Biochemist: The target is an XRE family transcriptional regulator from Pseudomonadota.

Target sequence: MKLHVFTGGEARALRKKRGLVQADFWEPFGATQSAGSRYESQMDIPEPIQILMNIAFGSEQQASAIVASLRTLGQPKTKRMPQTSQEDGPAAVSDLP

Starting binder: SEDDDDDDIIRRLRRQFKKEVDDETAEQLVRNMVIFVRVLRKYGVSEEEAIRIFAQLLKYGGFSDAEVERLRRRAVEILSQ

A model of the two together, with the target as the first chain:
């Protein structure tokens, strides 16, 4: 799956644009205020939180594609299913189930 | 390519997670798992499958099966409340 890698600066800009204090912005992603402060200035944002931010701030199509890709993690490639194809449930691509 | 993107995710996970996880980090990961499950359920992913996906992320980060199971049990307890 393709993720946008949010920088601390981008996250801070998004938070300020929404008028949120750090606790209110970061808690929905599972981070404390103090962890969020470090992410905005000093540390890379952890990958589980990057995934959640991509879902939250991406388009519905991007979010759905990310979720579909997540469902294939740890599975053999010959068993991967394209979860974004027309929402019919079954896989639509002939080389995937 | 999805394979190259998955390799980048695995590399970042391994860089981010230390070999030994203290109690504070474990609490954050449990909270992350609970939220991850709740978000994925909005997209039609079952709780069991969402937990499996997060467990796979932890395994990519180098967590043992025992550590993953311990975190999973704590998350399931919260989700059942």

All structures and effects on binding here are computed predictions, not laboratory measurements.

What does the first trial, binder mutation I35->N, do?

Structural biologist: I35 rests against target F29. Predicted affinity is far lower, and the model cannot place the variant reliably. An amide probably makes a poor neighbor for that nonpolar ring.

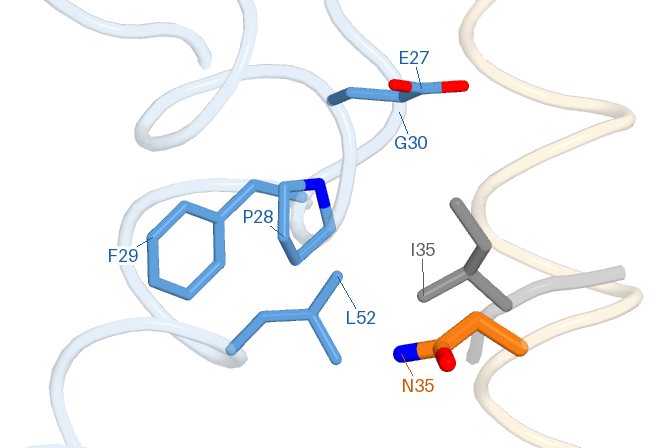
Binder I35->N overlaid on the parent's pose near target P28, F29 and L52, with the old side chain gray, the new orange and target residues blue. Only one of the repeated predictions is pictured each time, with dashes for its possible hydrogen bonds; the text follows the consensus of the predictions, so the two can differ.

Biochemist: And I9->H, in the binder's first helix?

Structural biologist: I9 lies against target M1, L3 and E47. The predicted effect is negative. Histidine finds no lasting partner, and binder D5 and D6 lose target M1, suggesting that an aliphatic side chain helps seat this helix.

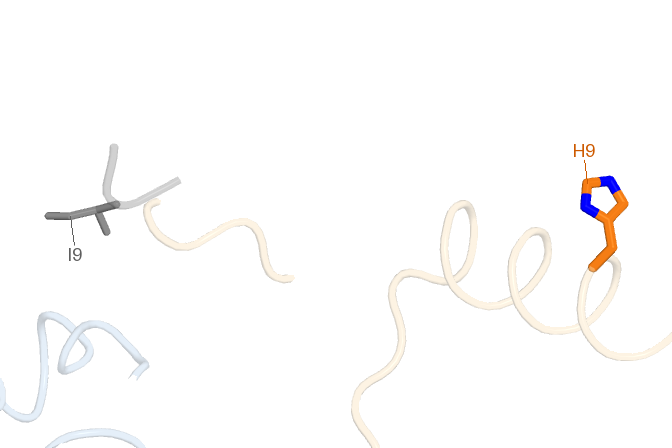
Binder I9->H, with the parent overlaid on the variant's pose.

Biochemist: What about D7->R with N32->Q?

Structural biologist: D7 has no regular target contact, while N32 hydrogen-bonds to the backbone of target F29 and G30. The pair is predicted to stabilize the complex and becomes the parent. R7 also stays clear, while Q32 packs against target G30 and I49. Longer reach or reduced negative charge could help, but neither mutation is tested alone.

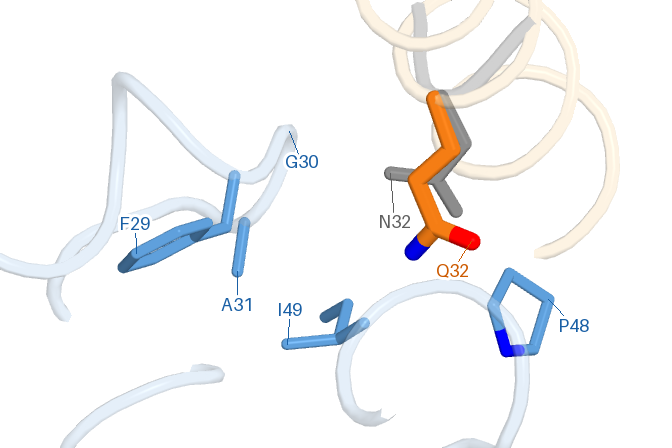
Binder N32->Q beside target F29, G30 and I49.

Biochemist: How does Q56->E fare in the third helix?

Structural biologist: Q56 sits against target L73 and G74. The variant is less likely to bind, by the model. Glutamate keeps those contacts, though binder I9 loses target M1 and L3. A charge may be unwelcome beside leucine and backbone.

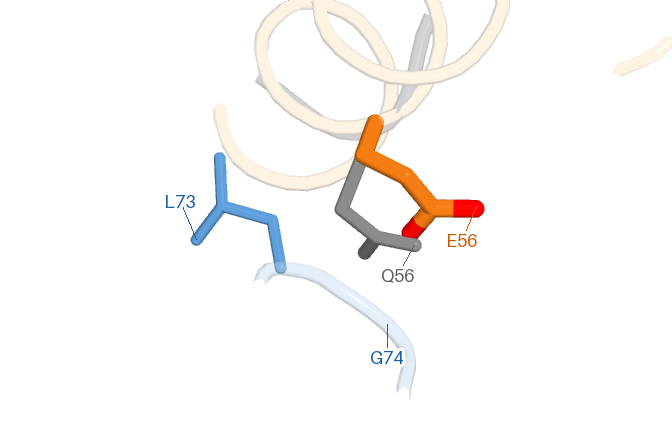
Binder Q56->E beside target L73 and G74.

Biochemist: Suppose we combine I35->F and F36->Y.

Structural biologist: In this parent, I35 touches target P28, F29 and L52, and F36 touches target L70. The pair is predicted to destabilize the complex severely, leaving no dependable pose. Crowding at 35 or a buried hydroxyl at 36 could be responsible.

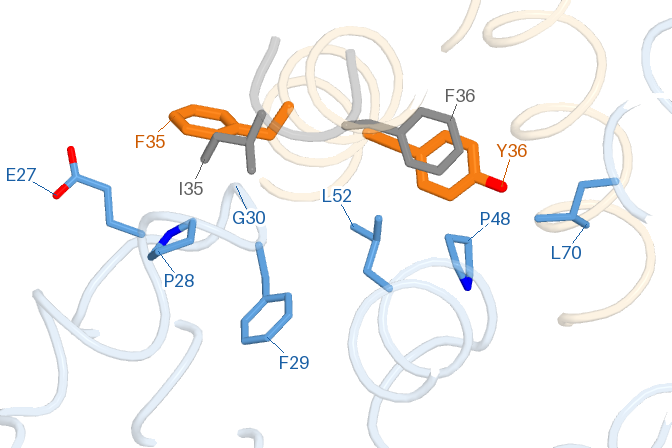
Binder I35->F and F36->Y near target F29, L52 and L70.

Biochemist: And Q32->F with L40->A?

Structural biologist: Q32 meets target G30 and I49, while L40 grazes target I55 and L70. Predicted affinity is much lower, and the binder's placement is uncertain. The ring may not fit, or trimming leucine may weaken the binder's core.

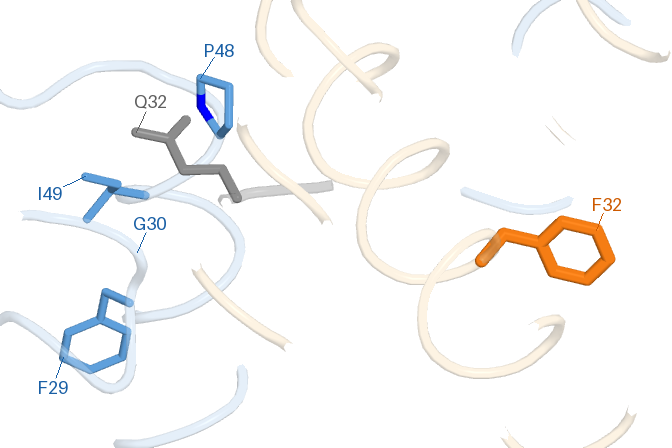
Binder Q32->F overlaid on the parent's pose near target G30 and I49.

Biochemist: What happens with D6->L?

Structural biologist: D6 only brushes target M1 and L73 here. The predicted effect is strongly negative. Leucine makes no persistent contact, and binder Q16 loses target E47. The first helix may be unsettled, though D6's faint contacts hardly explain so large a drop.

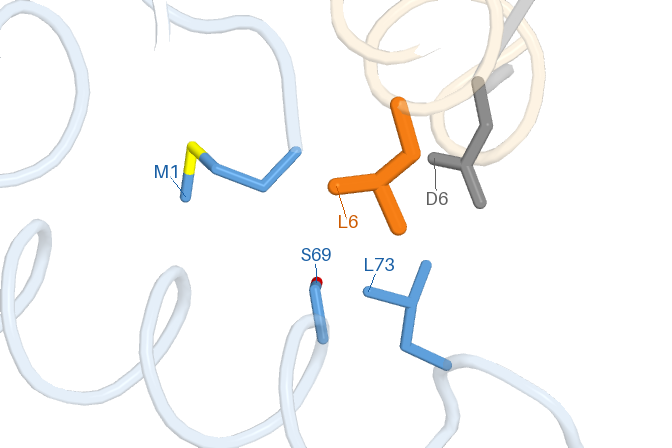
Binder D6->L near target M1, S69 and L73.

Biochemist: Further along that helix, L13->Y?

Structural biologist: L13 leans on target E47. By the model, this variant is less likely to bind. Tyrosine meets target P46 and P48 instead, while binder I9 loses target M1 and L3. Its bulk may nudge the helix out of place.

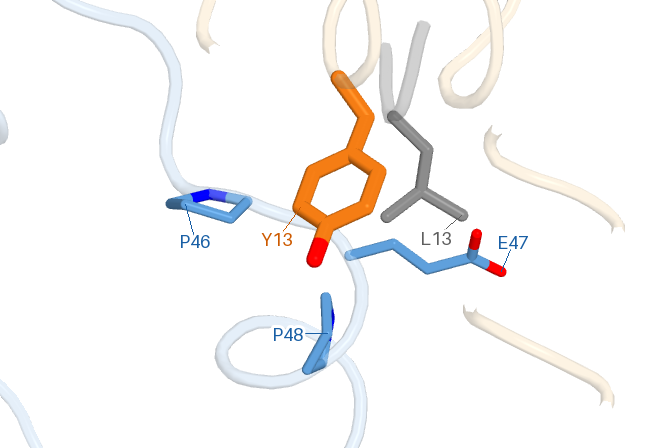
Binder L13->Y near target P46, E47 and P48, with the parent overlaid on the variant's pose.

Biochemist: What does R15->K do?

Structural biologist: R15 forms a salt bridge with target D44. Predicted affinity is essentially unchanged, and the parent stays. Lysine does not maintain the bridge, so that pairing appears dispensable.

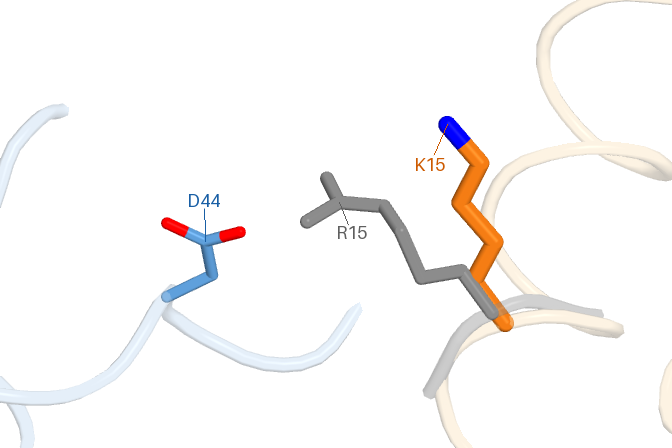
Binder R15->K near target D44.

Biochemist: Back in the second helix, what about I35->A?

Structural biologist: I35 contacts target P28, F29 and L52. This variant is more likely to bind, by the model, and becomes the parent. Alanine keeps just F29, while binder R31 gains target T32 and binder F36 gains target I51. A small nonpolar residue may let the helix settle closer, avoiding both asparagine's polarity and phenylalanine's bulk.

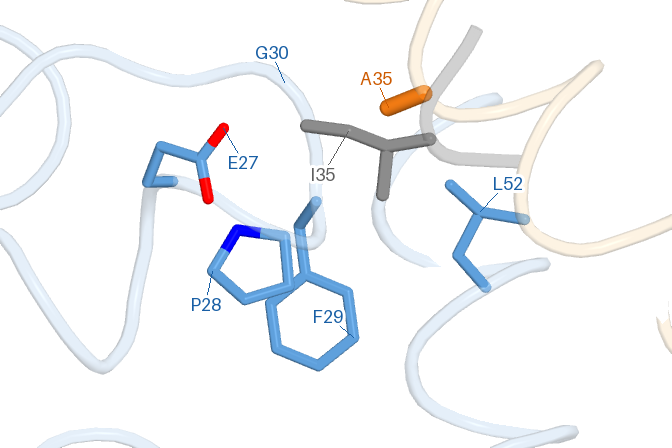
Binder I35->A near target P28, F29 and L52.

Biochemist: Next, Q28->I with F54->L?

Structural biologist: Q28 skims target G30 and R38, and F54 packs against target P48. The pair is predicted to destabilize the complex greatly. Neither replacement holds a target contact, the binder shifts, and its E24 loses a salt bridge to target R38. Losing the ring against proline is a plausible cause, but Q28->I may contribute.

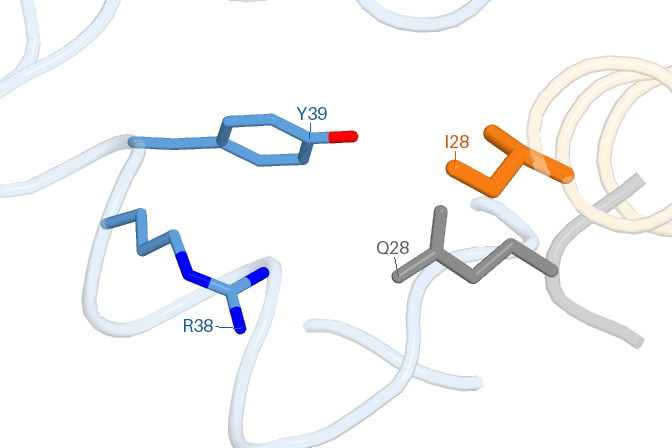
Binder Q28->I near target R38 and Y39.

Biochemist: How about D4->I with L13->Y?

Structural biologist: D4 has no consistent partner, and L13 touches target E47. Predicted affinity is lower. I4 reaches target M1 and S69, and Y13 meets target P48, but binder I9 again loses target M1 and L3. That echoes tyrosine alone on the earlier parent.

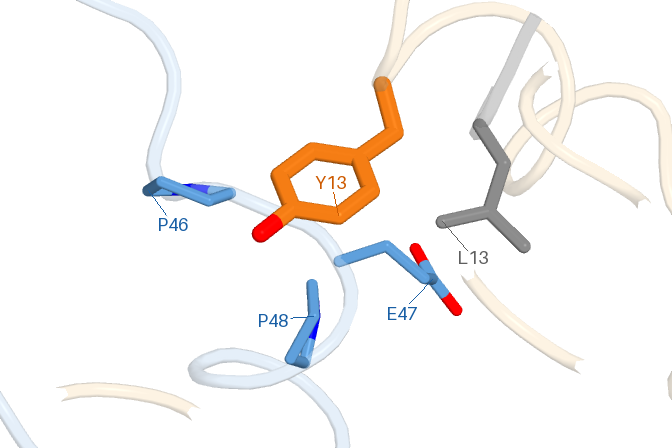
Binder L13->Y near target P46, E47 and P48.

Biochemist: And D6->L with L13->Y?

Structural biologist: D6 now hydrogen-bonds to the backbone of target M1, with L13 against target E47. The predicted effect is negative. L6 packs against M1, and Y13 against E47 and P48, but binder Q16 loses its hydrogen bond to E47's backbone. Tyrosine may again be disturbing its neighbors.

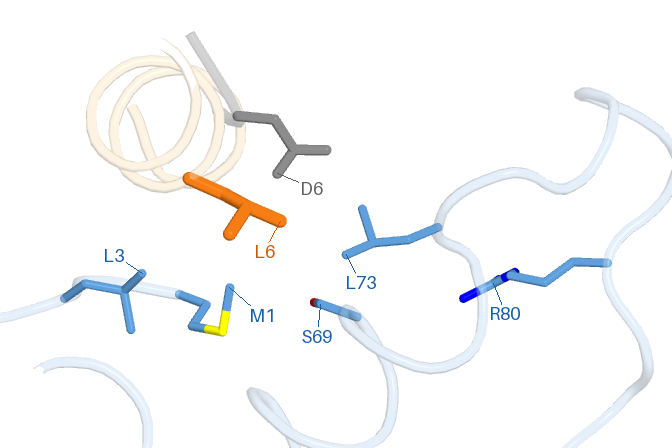
Binder D6->L near target M1, L3 and L73.

Biochemist: What if D6->L accompanies F54->H?

Structural biologist: D6 bonds to target M1's backbone, and F54 covers target P48. The model makes this variant far less likely to bind. L6 meets target L73, H54 scarcely reaches P48, and binder R12 loses its salt bridge to target E47. A smaller, more polar ring may cover proline poorly.

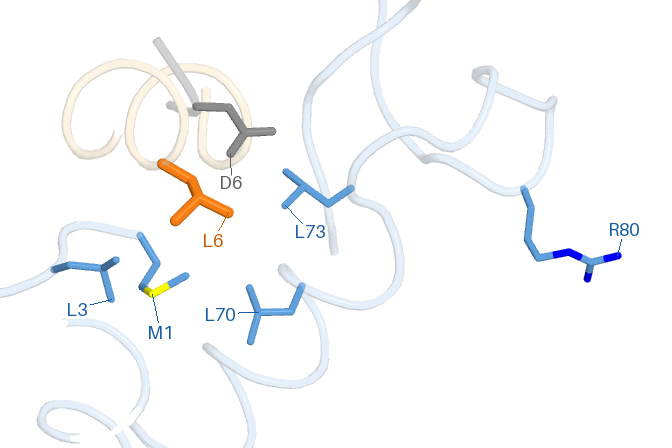
Binder D6->L near target M1, L70 and L73.

Biochemist: And D6->L alone on this parent?

Structural biologist: It replaces that same hydrogen-bonding partner of target M1. The predicted effect is about neutral, so the parent stays. Leucine just grazes target L73. This points toward L13->Y and F54->H in the preceding losses, although the contacts do not explain why D6->L costs so much on the earlier parent.

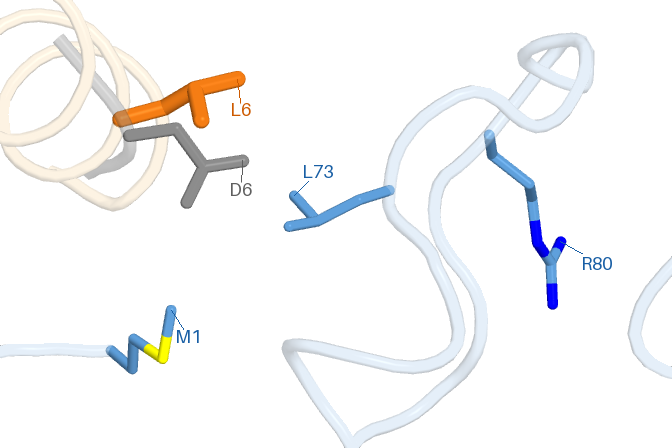
Binder D6->L near target M1, L73 and R80.

Biochemist: What about D3->P with D4->I?

Structural biologist: D3 forms a salt bridge with target K77, while D4 lacks a steady partner. Predicted affinity is about the same, and neither mutation is kept. P3 makes a backbone hydrogen bond with target M1, and I4 packs against target M1, I66 and S69. Binder I9 loses target M1 and E47, so gains and losses may cancel.

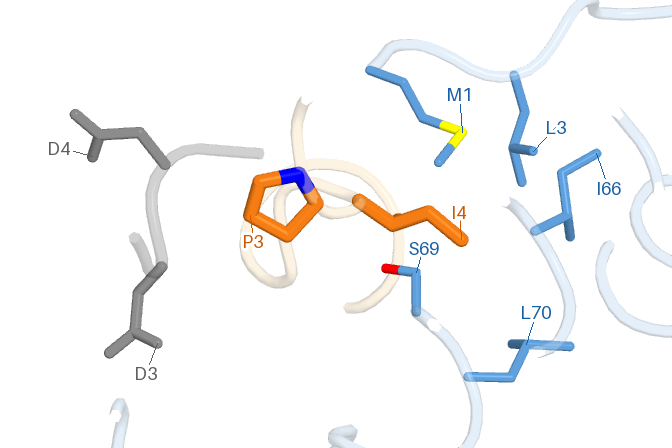
Binder D3->P and D4->I near target M1, I66 and S69, with the parent overlaid on the variant's pose.

Biochemist: Which design is best overall?

Structural biologist: The one carrying D7->R, N32->Q and I35->A. Its modelled interface is confident, and its predicted affinity is far higher than the starting binder's.

Final binder: SEDDDDRDIIRRLRRQFKKEVDDETAEQLVRQMVAFVRVLRKYGVSEEEAIRIFAQLLKYGGFSDAEVERLRRRAVEILSQ

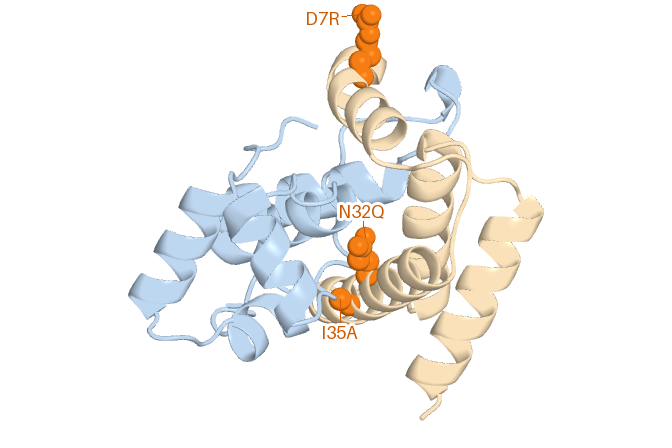
The final complex, with the target pale blue, the binder pale orange and the mutated side chains as orange spheres.

Biochemist: So what does this target want from a binder?

Structural biologist: The predictions favor a close-fitting nonpolar center. Binder F36, V39, L40, Y43, I53 and L57 cover a patch including target I51, L52, I55, V67 and L70, though none is varied alone. Position 35 does best small and nonpolar against target F29, and phenylalanine appears preferred at 54 against target P48. Binder I9 and L13 supply aliphatic packing near target M1, L3 and E47.

Around that center, the predictions favor neutral glutamine at 56 and, as a pair, R7 and Q32. Binder R12, E24 and E49 pair with target E47, R38 and R71, but the bridge from binder R15 seems optional. They disfavor asparagine at 35, histidine at 9, tyrosine at 13, glutamate at 56 and, judging only from paired mutations, rings at 32 or 35. Extra nonpolar residues at the binder's N-terminus bring no predicted gain.